Designing a nanobody against holo-[acyl-carrier-protein] synthase

Holo-[acyl-carrier-protein] synthase is the enzyme that attaches a phosphopantetheine arm to acyl carrier protein. The site considered here consists mostly of helices and loops, with both hydrophobic and polar side chains.

Target sequence: MITGIGLDVIETERIAEKIQKEQGFRELIFAPEEVDYCEPKTHKYEHYAARFAAKEAFFKALGTGWTTGTAFNEIIVLGDENGKPELKLTGQTAATLQYLSLDKVKISLSHLKNIAAAVVVIED

Starting nanobody, the first baseline: EVQLQASGGGFVQPGGSLRLSCAASGATSNIQENGWFRQAPGKEREFVSAIGLGGDSPHYYADSVKGRFTISRDNSKNTVYLQMNSLRAEDTATYYCAWAVYRRDELAEIYWGQGTQVTVSS

The two are predicted to dock like this:
Amino acid sequence: MITGIGLDVIETERIAEKIQKEQGFRELIFAPEEVDYCEPKTHKYEHYAARFAAKEAFFKALGTGWTTGTAFNEIIVLGDENGKPELKLTGQTAATLQYLSLDKVKISLSHLKNIAAAVVVIED
Amino acid sequence: EVQLQASGGGFVQPGGSLRLSCAASGATSNIQENGWFRQAPGKEREFVSAIGLGGDSPHYYADSVKGRFTISRDNSKNTVYLQMNSLRAEDTATYYCAWAVYRRDELAEIYWGQGTQVTVSS
């Protein structure tokens, strides 16, 4: 049963400016695995923006708003063996979903030069 | 507003240990991610370590400090620690704590503490 749906859309330039102008944003918000994926890409800020949108969409799908018990660097967007994006939860964020009996999280990402979007679906 | 107080720096011989602390006060309810960075003279500030929400949360380390440094967090005190063991001359730097402050439906902002000096010299 679907228990939550979240959607987020973000301008890629907002993410590019944060990473370029505010040291620490990249390293605190994104897991090293995500940084390792995005940094060598020709259009790296589109990939960062899509991952940020996925993290925001996850919080919206959870339906509790921004709360203690979740963190951006515990919500990790990785590719599966076919390059399909998947959302991996770690740490306290994963424990929070386990206590809620919510263990199925699906995502889809899309981006253009200027805009990235993510949808997150949470199932019990 | 979040205010950060870093402490625990000092002089130590190679192979020694120090424990840094970074206490947050003020409007701390929307602080989520924390980390440590350092800056040696003439170099850019570099990442050292980051931690999620608590003791069971992910711990991230720069390759140069893995196995020697340990980050931890005490949420009851809103304090992040960096235990630095087996210190080397190359660890000499000003150490800064950083806290990500989340704003709903906006990008996180990074707040910095004042630096604390670590000097590793014989």

All structures and binding effects here, however plausible, are computed predictions rather than measurements. Numbering runs sequentially along each chain, without an antibody scheme, and every mutation is in the binder.

Problem. What do Glu33Lys (CDR1), Ser57Asp (CDR2) and Glu109Ser (CDR3) do together?

Solution. They are predicted to be harmful. Glu33 hydrogen-bonds to the backbone of target Phe72 and Asn73; lysine bonds to target Glu27's backbone instead. Asp57 replaces a hydrogen bond to target Glu74 with a nearby like charge. Either change could be costly.

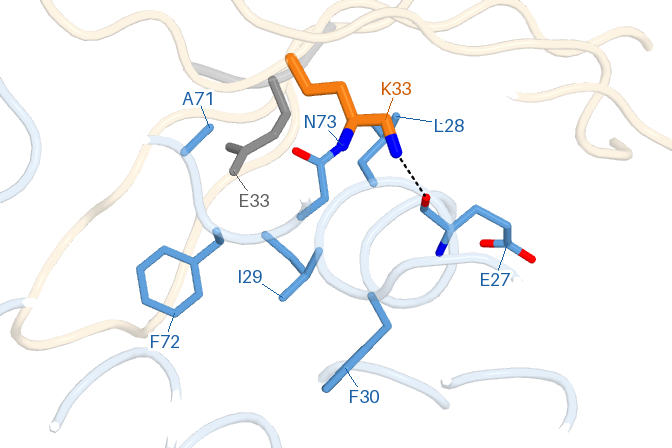
Glu33Lys near target Glu27, Leu28, Phe72 and Asn73, with the old side chain gray, the new orange and the target blue. In every panel, a dashed line is a polar contact in that particular model; the description keeps to bonds found in a majority of the models.

Problem. How do the CDR1 mutations Ile31Leu and Asn34Ala fare?

Solution. Predicted affinity is higher, and this design becomes the baseline. Residue 31 has no lasting target contact and residue 34 only grazes target Leu28, before and after. The effect may be indirect, since binder Gln32 gains a hydrogen bond to target Thr70's backbone.

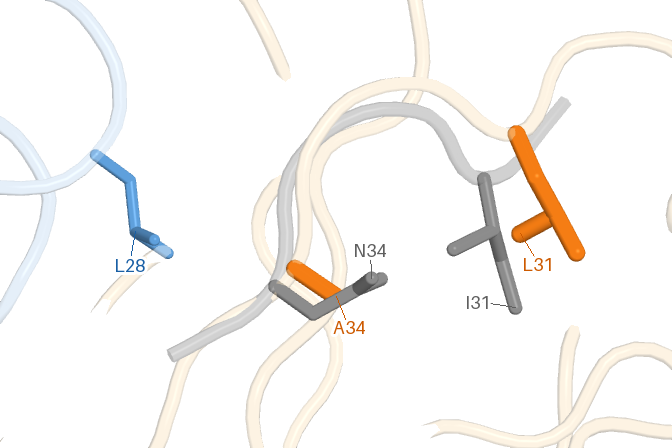
Asn34Ala and Ile31Leu, with target Leu28.

Problem. What follows from reversing a CDR3 charge with Glu106Lys?

Solution. The mutation is predicted to be harmless, but the baseline stays. Both side chains merely brush target Arg14, which probably explains why charge matters little.

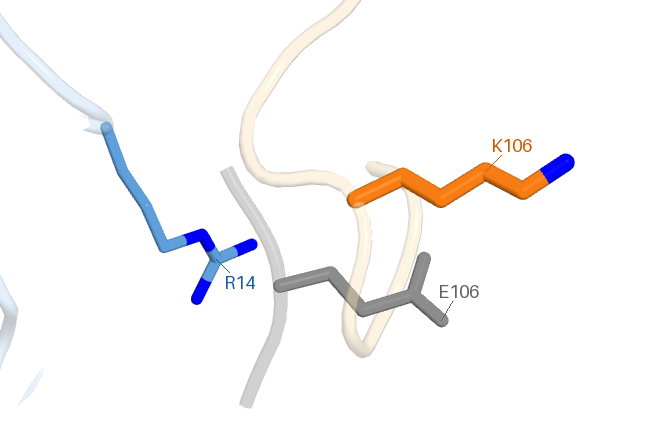
Glu106Lys beside target Arg14.

Problem. What about Ser29Asn in CDR1 with Tyr102Arg and Leu107Val in CDR3?

Solution. Predicted affinity is essentially unchanged, so the baseline stands. Arg102 replaces tyrosine's hydrogen bond to target Glu56 with a salt bridge. Val107 keeps leucine's packing against target Arg14, Ile15, Lys18 and Phe52 and adds Phe25, suggesting that a smaller hydrophobic residue also fits.

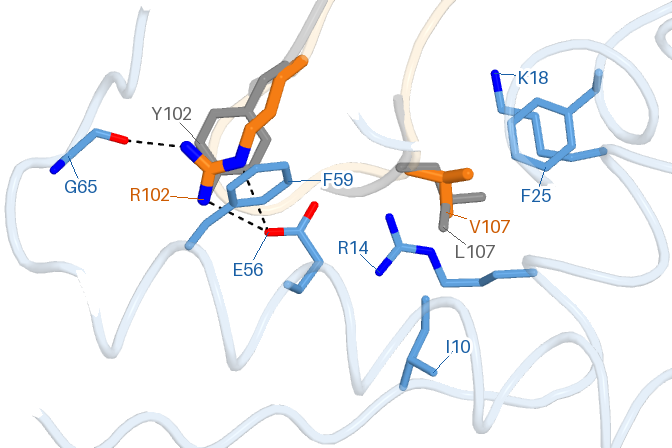
Leu107Val and Tyr102Arg among target Arg14, Lys18, Phe25, Glu56 and Phe59.

Problem. How does Ala34Gly perform with the CDR3 mutations Arg104Leu and Leu107Gly?

Solution. Predicted affinity is lower. Leu104 finds new packing against target Phe59, Lys60 and Thr64, but glycine has no side chain to fill the place of Leu107. That lost hydrophobic contact is a likely cause, though it is not isolated.

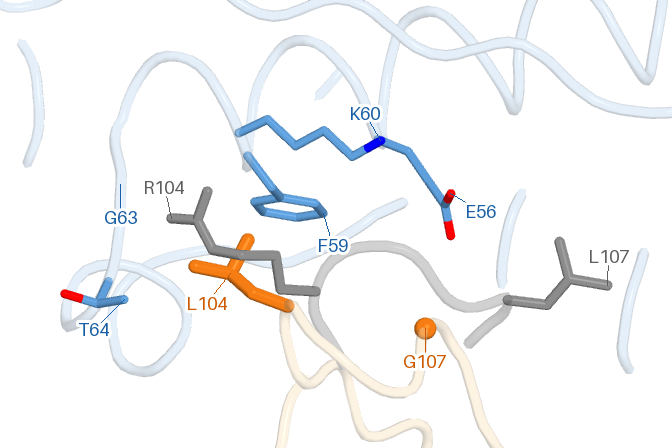
Leu107Gly and Arg104Leu near target Glu56, Phe59, Lys60 and Thr64, with the old binder laid onto the new pose.

Problem. What happens with two tryptophans, Ala34Trp and Tyr102Trp?

Solution. The pair is predicted to be harmful. Trp102 keeps the hydrogen bond to target Glu56 and adds packing on Gly65 and Trp66. Trp34 hardly reaches the target, while binder Gln32 loses its bond to target Thr70, so the bulk may disturb CDR1.

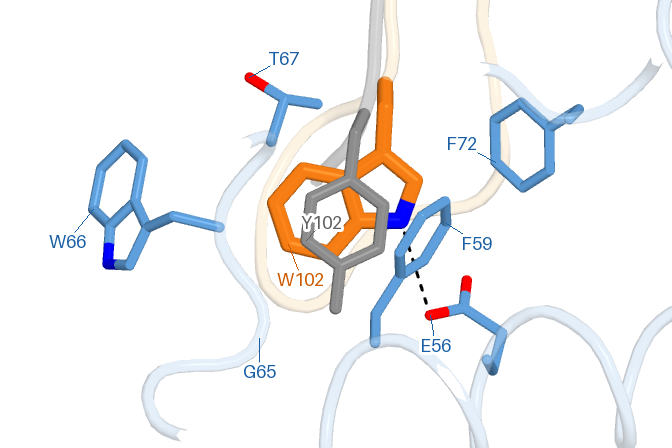
Tyr102Trp among target Glu56, Phe59, Trp66 and Phe72.

Problem. What is the effect of Ala34Ser with Tyr102Pro and Ala108Pro in CDR3?

Solution. The combination is predicted to be helpful and becomes the baseline. Pro108 keeps alanine's backbone hydrogen bond to target Lys18 and extends its packing from Ile29 and Phe72 to Phe25 and Phe52. Pro102 gives up the bond to target Glu56 and rests on Trp66 and Thr67. Fuller hydrophobic packing and a stiffer loop may both contribute, but no single mutation can be credited.

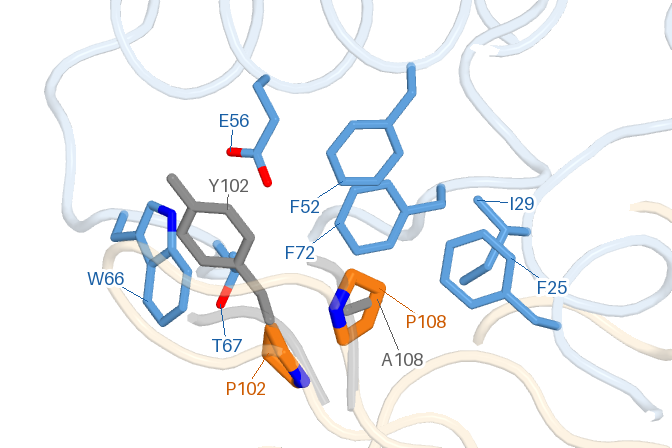
Ala108Pro and Tyr102Pro with target Phe25, Ile29, Phe52, Trp66 and Phe72.

Problem. Does Asp56Ser in CDR2 alter the prediction?

Solution. It is predicted to be neutral, leaving the baseline in place. Both residues only skim the target near Gly91, so the charge seems dispensable.

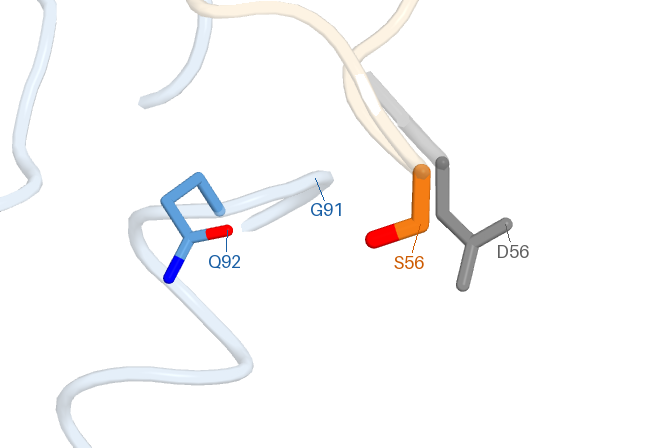
Asp56Ser beside target Gly91 and Gln92.

Problem. How do Glu33Gly and Pro108Arg fare?

Solution. Together they lower predicted affinity. Gly33 loses the hydrogen bonds to target Phe72 and Asn73. Arg108 forms a salt bridge with target Glu56 but leaves Phe25 and Phe52. The new ion pair apparently cannot offset these losses.

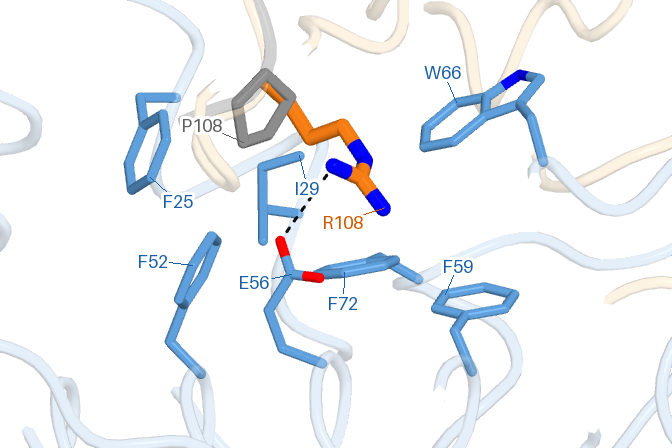
Pro108Arg among target Phe25, Ile29, Phe52, Glu56 and Trp66.

Problem. What comes of Gly52Lys in CDR2 with Glu106Gln?

Solution. Predicted affinity is much lower. Lys52 reaches well beyond glycine, hydrogen-bonding to target Asn73 and Thr90, but binder Leu53 loses its backbone bond to target Glu74. Since Gln106 stays peripheral, crowding by lysine is the likelier cause.

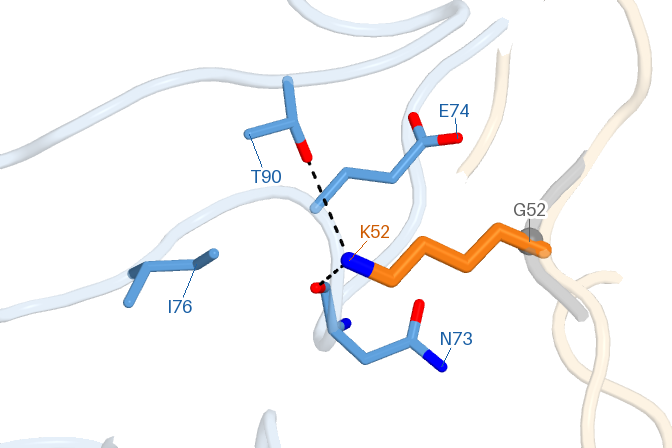
Gly52Lys near target Asn73, Glu74 and Thr90.

Problem. What do Glu33His, Arg104Ile and Pro108Arg do?

Solution. They are predicted to be very harmful. The model cannot place this binder reliably, so there are no new contacts to interpret. The design removes both Glu33's hydrogen-bonding carboxylate and Pro108's packing ring, which may be why.

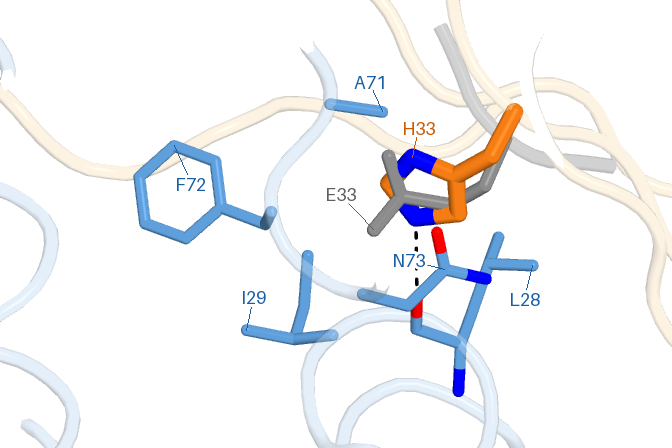
Glu33His with target Leu28, Phe72 and Asn73.

Problem. How do Ser34Tyr, Ser57Tyr and Pro108Val compare with the baseline?

Solution. This design has lower predicted affinity. Tyr57 exchanges the hydrogen bond to target Glu74 for packing on Gly91, Val108 loses target Phe52, and Tyr34 adds bulk without new contact. Any of these could contribute.

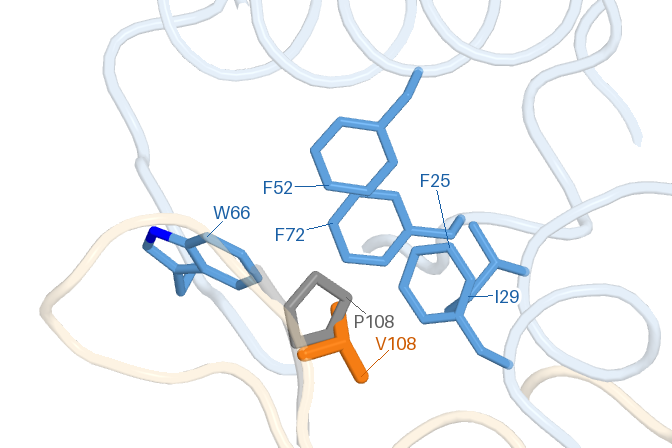
Pro108Val among target Phe25, Ile29, Phe52 and Phe72.

Problem. What results from Glu33Tyr with Leu53Met and Ser57His in CDR2?

Solution. Predicted affinity falls sharply. Tyr33 bonds to target Asn73 but loses glutamate's backbone bonds. Met53 only grazes the target's Gly69 to Ala71 loop, where leucine packs, and His57 has no stable contact. CDR2 appears to lose much of its grip.

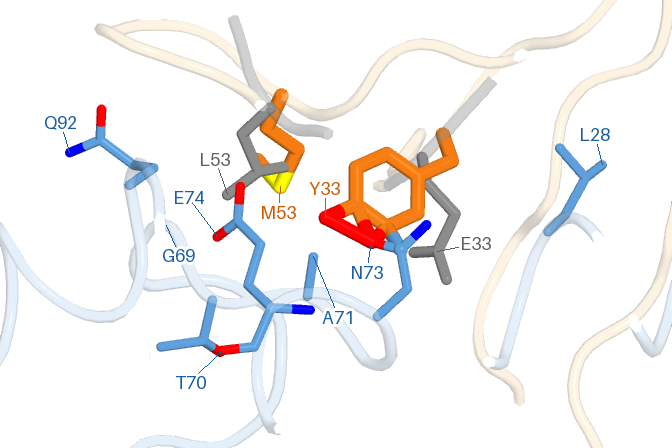
Glu33Tyr and Leu53Met near target Gly69, Thr70, Ala71, Asn73 and Glu74.

Problem. What about Ile51Leu in CDR2 with Arg104Tyr?

Solution. The pair is predicted to be harmless, with no change of baseline. Residue 51 remains at the fringe of target Asn73. Tyr104 loses arginine's packing on target Trp66, apparently at little cost.

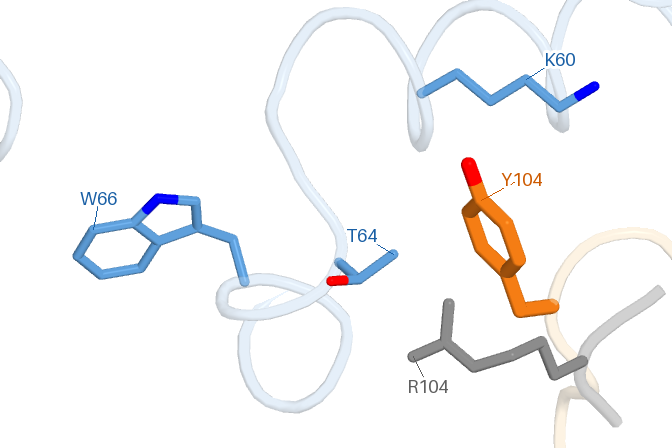
Arg104Tyr with target Lys60, Thr64 and Trp66.

Problem. How do Arg104Asn and Asp105Arg in CDR3 fare?

Solution. Predicted affinity hardly moves, and the baseline is kept. Residue 104 again leaves target Trp66, and residue 105 only brushes target Arg14 with either charge. Both positions seem tolerant.

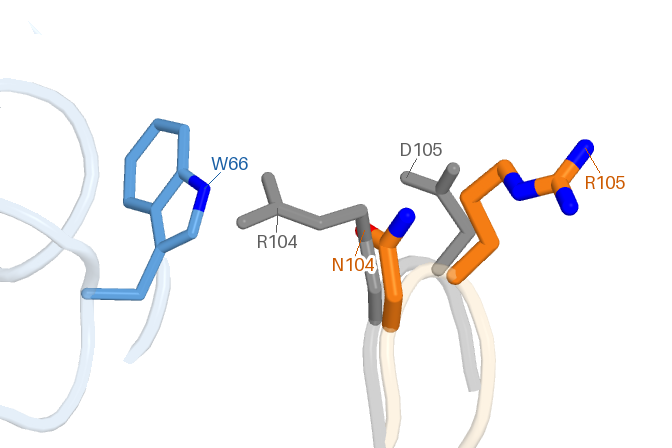
Arg104Asn and Asp105Arg beside target Trp66.

Problem. What does Ser57Gly do on its own?

Solution. It is predicted to be helpful and gives a new baseline. Serine's hydrogen bond to target Glu74 disappears, while binder Ile51 gains a backbone bond to target Asn73 and framework Arg45 bonds to target Gln23. Glycine may let CDR2 settle more comfortably, consistent with the poorer predictions for designs carrying aspartate, tyrosine or histidine here.

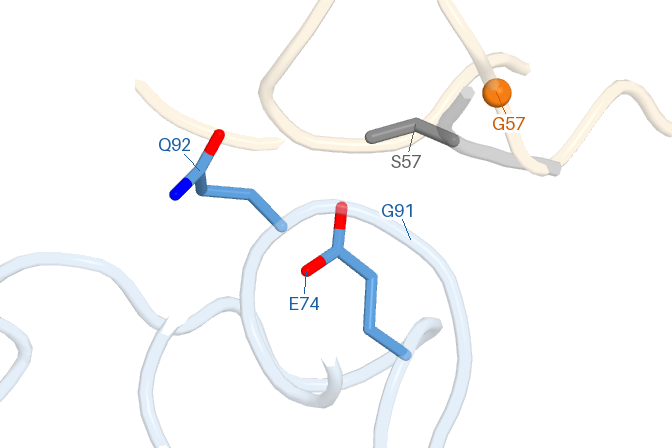
Ser57Gly near target Glu74, Gly91 and Gln92.

Problem. What is the effect of Leu53Arg with Ala100Phe and Glu106Ala in CDR3?

Solution. The set is predicted to be strongly harmful. Arg53 bonds to target Thr68's backbone but abandons leucine's packing on Gly69, Thr70 and Ala71. Phe100 adds contact with target Ile29 and Phe72, yet might crowd the interface. Either could be responsible, whereas residue 106 stays peripheral.

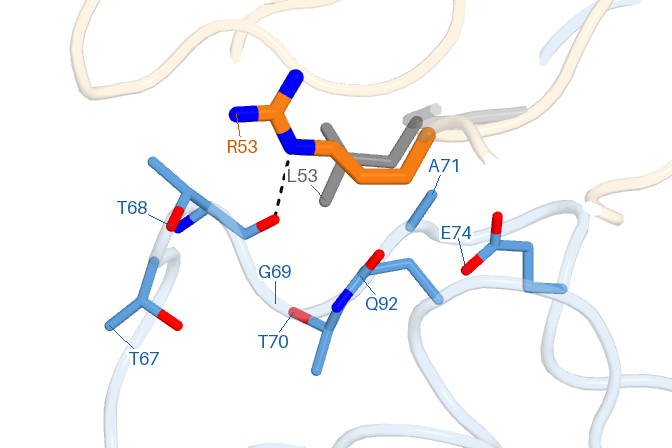
Leu53Arg along target Thr68 to Ala71, with Glu74 and Gln92.

The best design is the baseline made by Ser57Gly, which also carries Ile31Leu, Asn34Ser, Tyr102Pro and Ala108Pro relative to the start. Its predicted affinity is much higher than the starting nanobody's, and its interface is modelled with confidence.

Final sequence: EVQLQASGGGFVQPGGSLRLSCAASGATSNLQESGWFRQAPGKEREFVSAIGLGGDGPHYYADSVKGRFTISRDNSKNTVYLQMNSLRAEDTATYYCAWAVPRRDELPEIYWGQGTQVTVSS

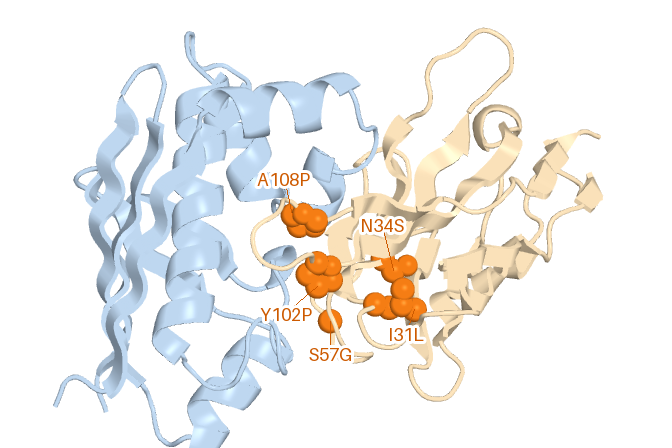
The final complex, with the target pale blue, the binder pale orange and side chains that differ from the start as orange spheres.

The predictions favor a binder that covers the target's hydrophobic surface around Ile15, Phe25, Leu28, Ile29, Phe52 and Phe72 with leucine or valine at 107, proline at 108 and the unvaried Ile110, while Pro102 rests on target Trp66. They also favor Glu33 bonding to the backbone of target Phe72 and Asn73, Leu53 lying along the target's Gly69 to Ala71 loop, and glycine at 52 and 57. Framework Phe37, Arg45, Phe47, Tyr60 and Trp112 complete the interface but are untested. Binder positions 56 and 104 to 106 appear tolerant.

The predictions argue against replacing Glu33 or Leu53, stripping the side chain from 107, or adding bulk at 34, 52 or 57, although these warnings come from combined mutations. Extra contacts, even salt bridges, do not by themselves mean higher predicted affinity.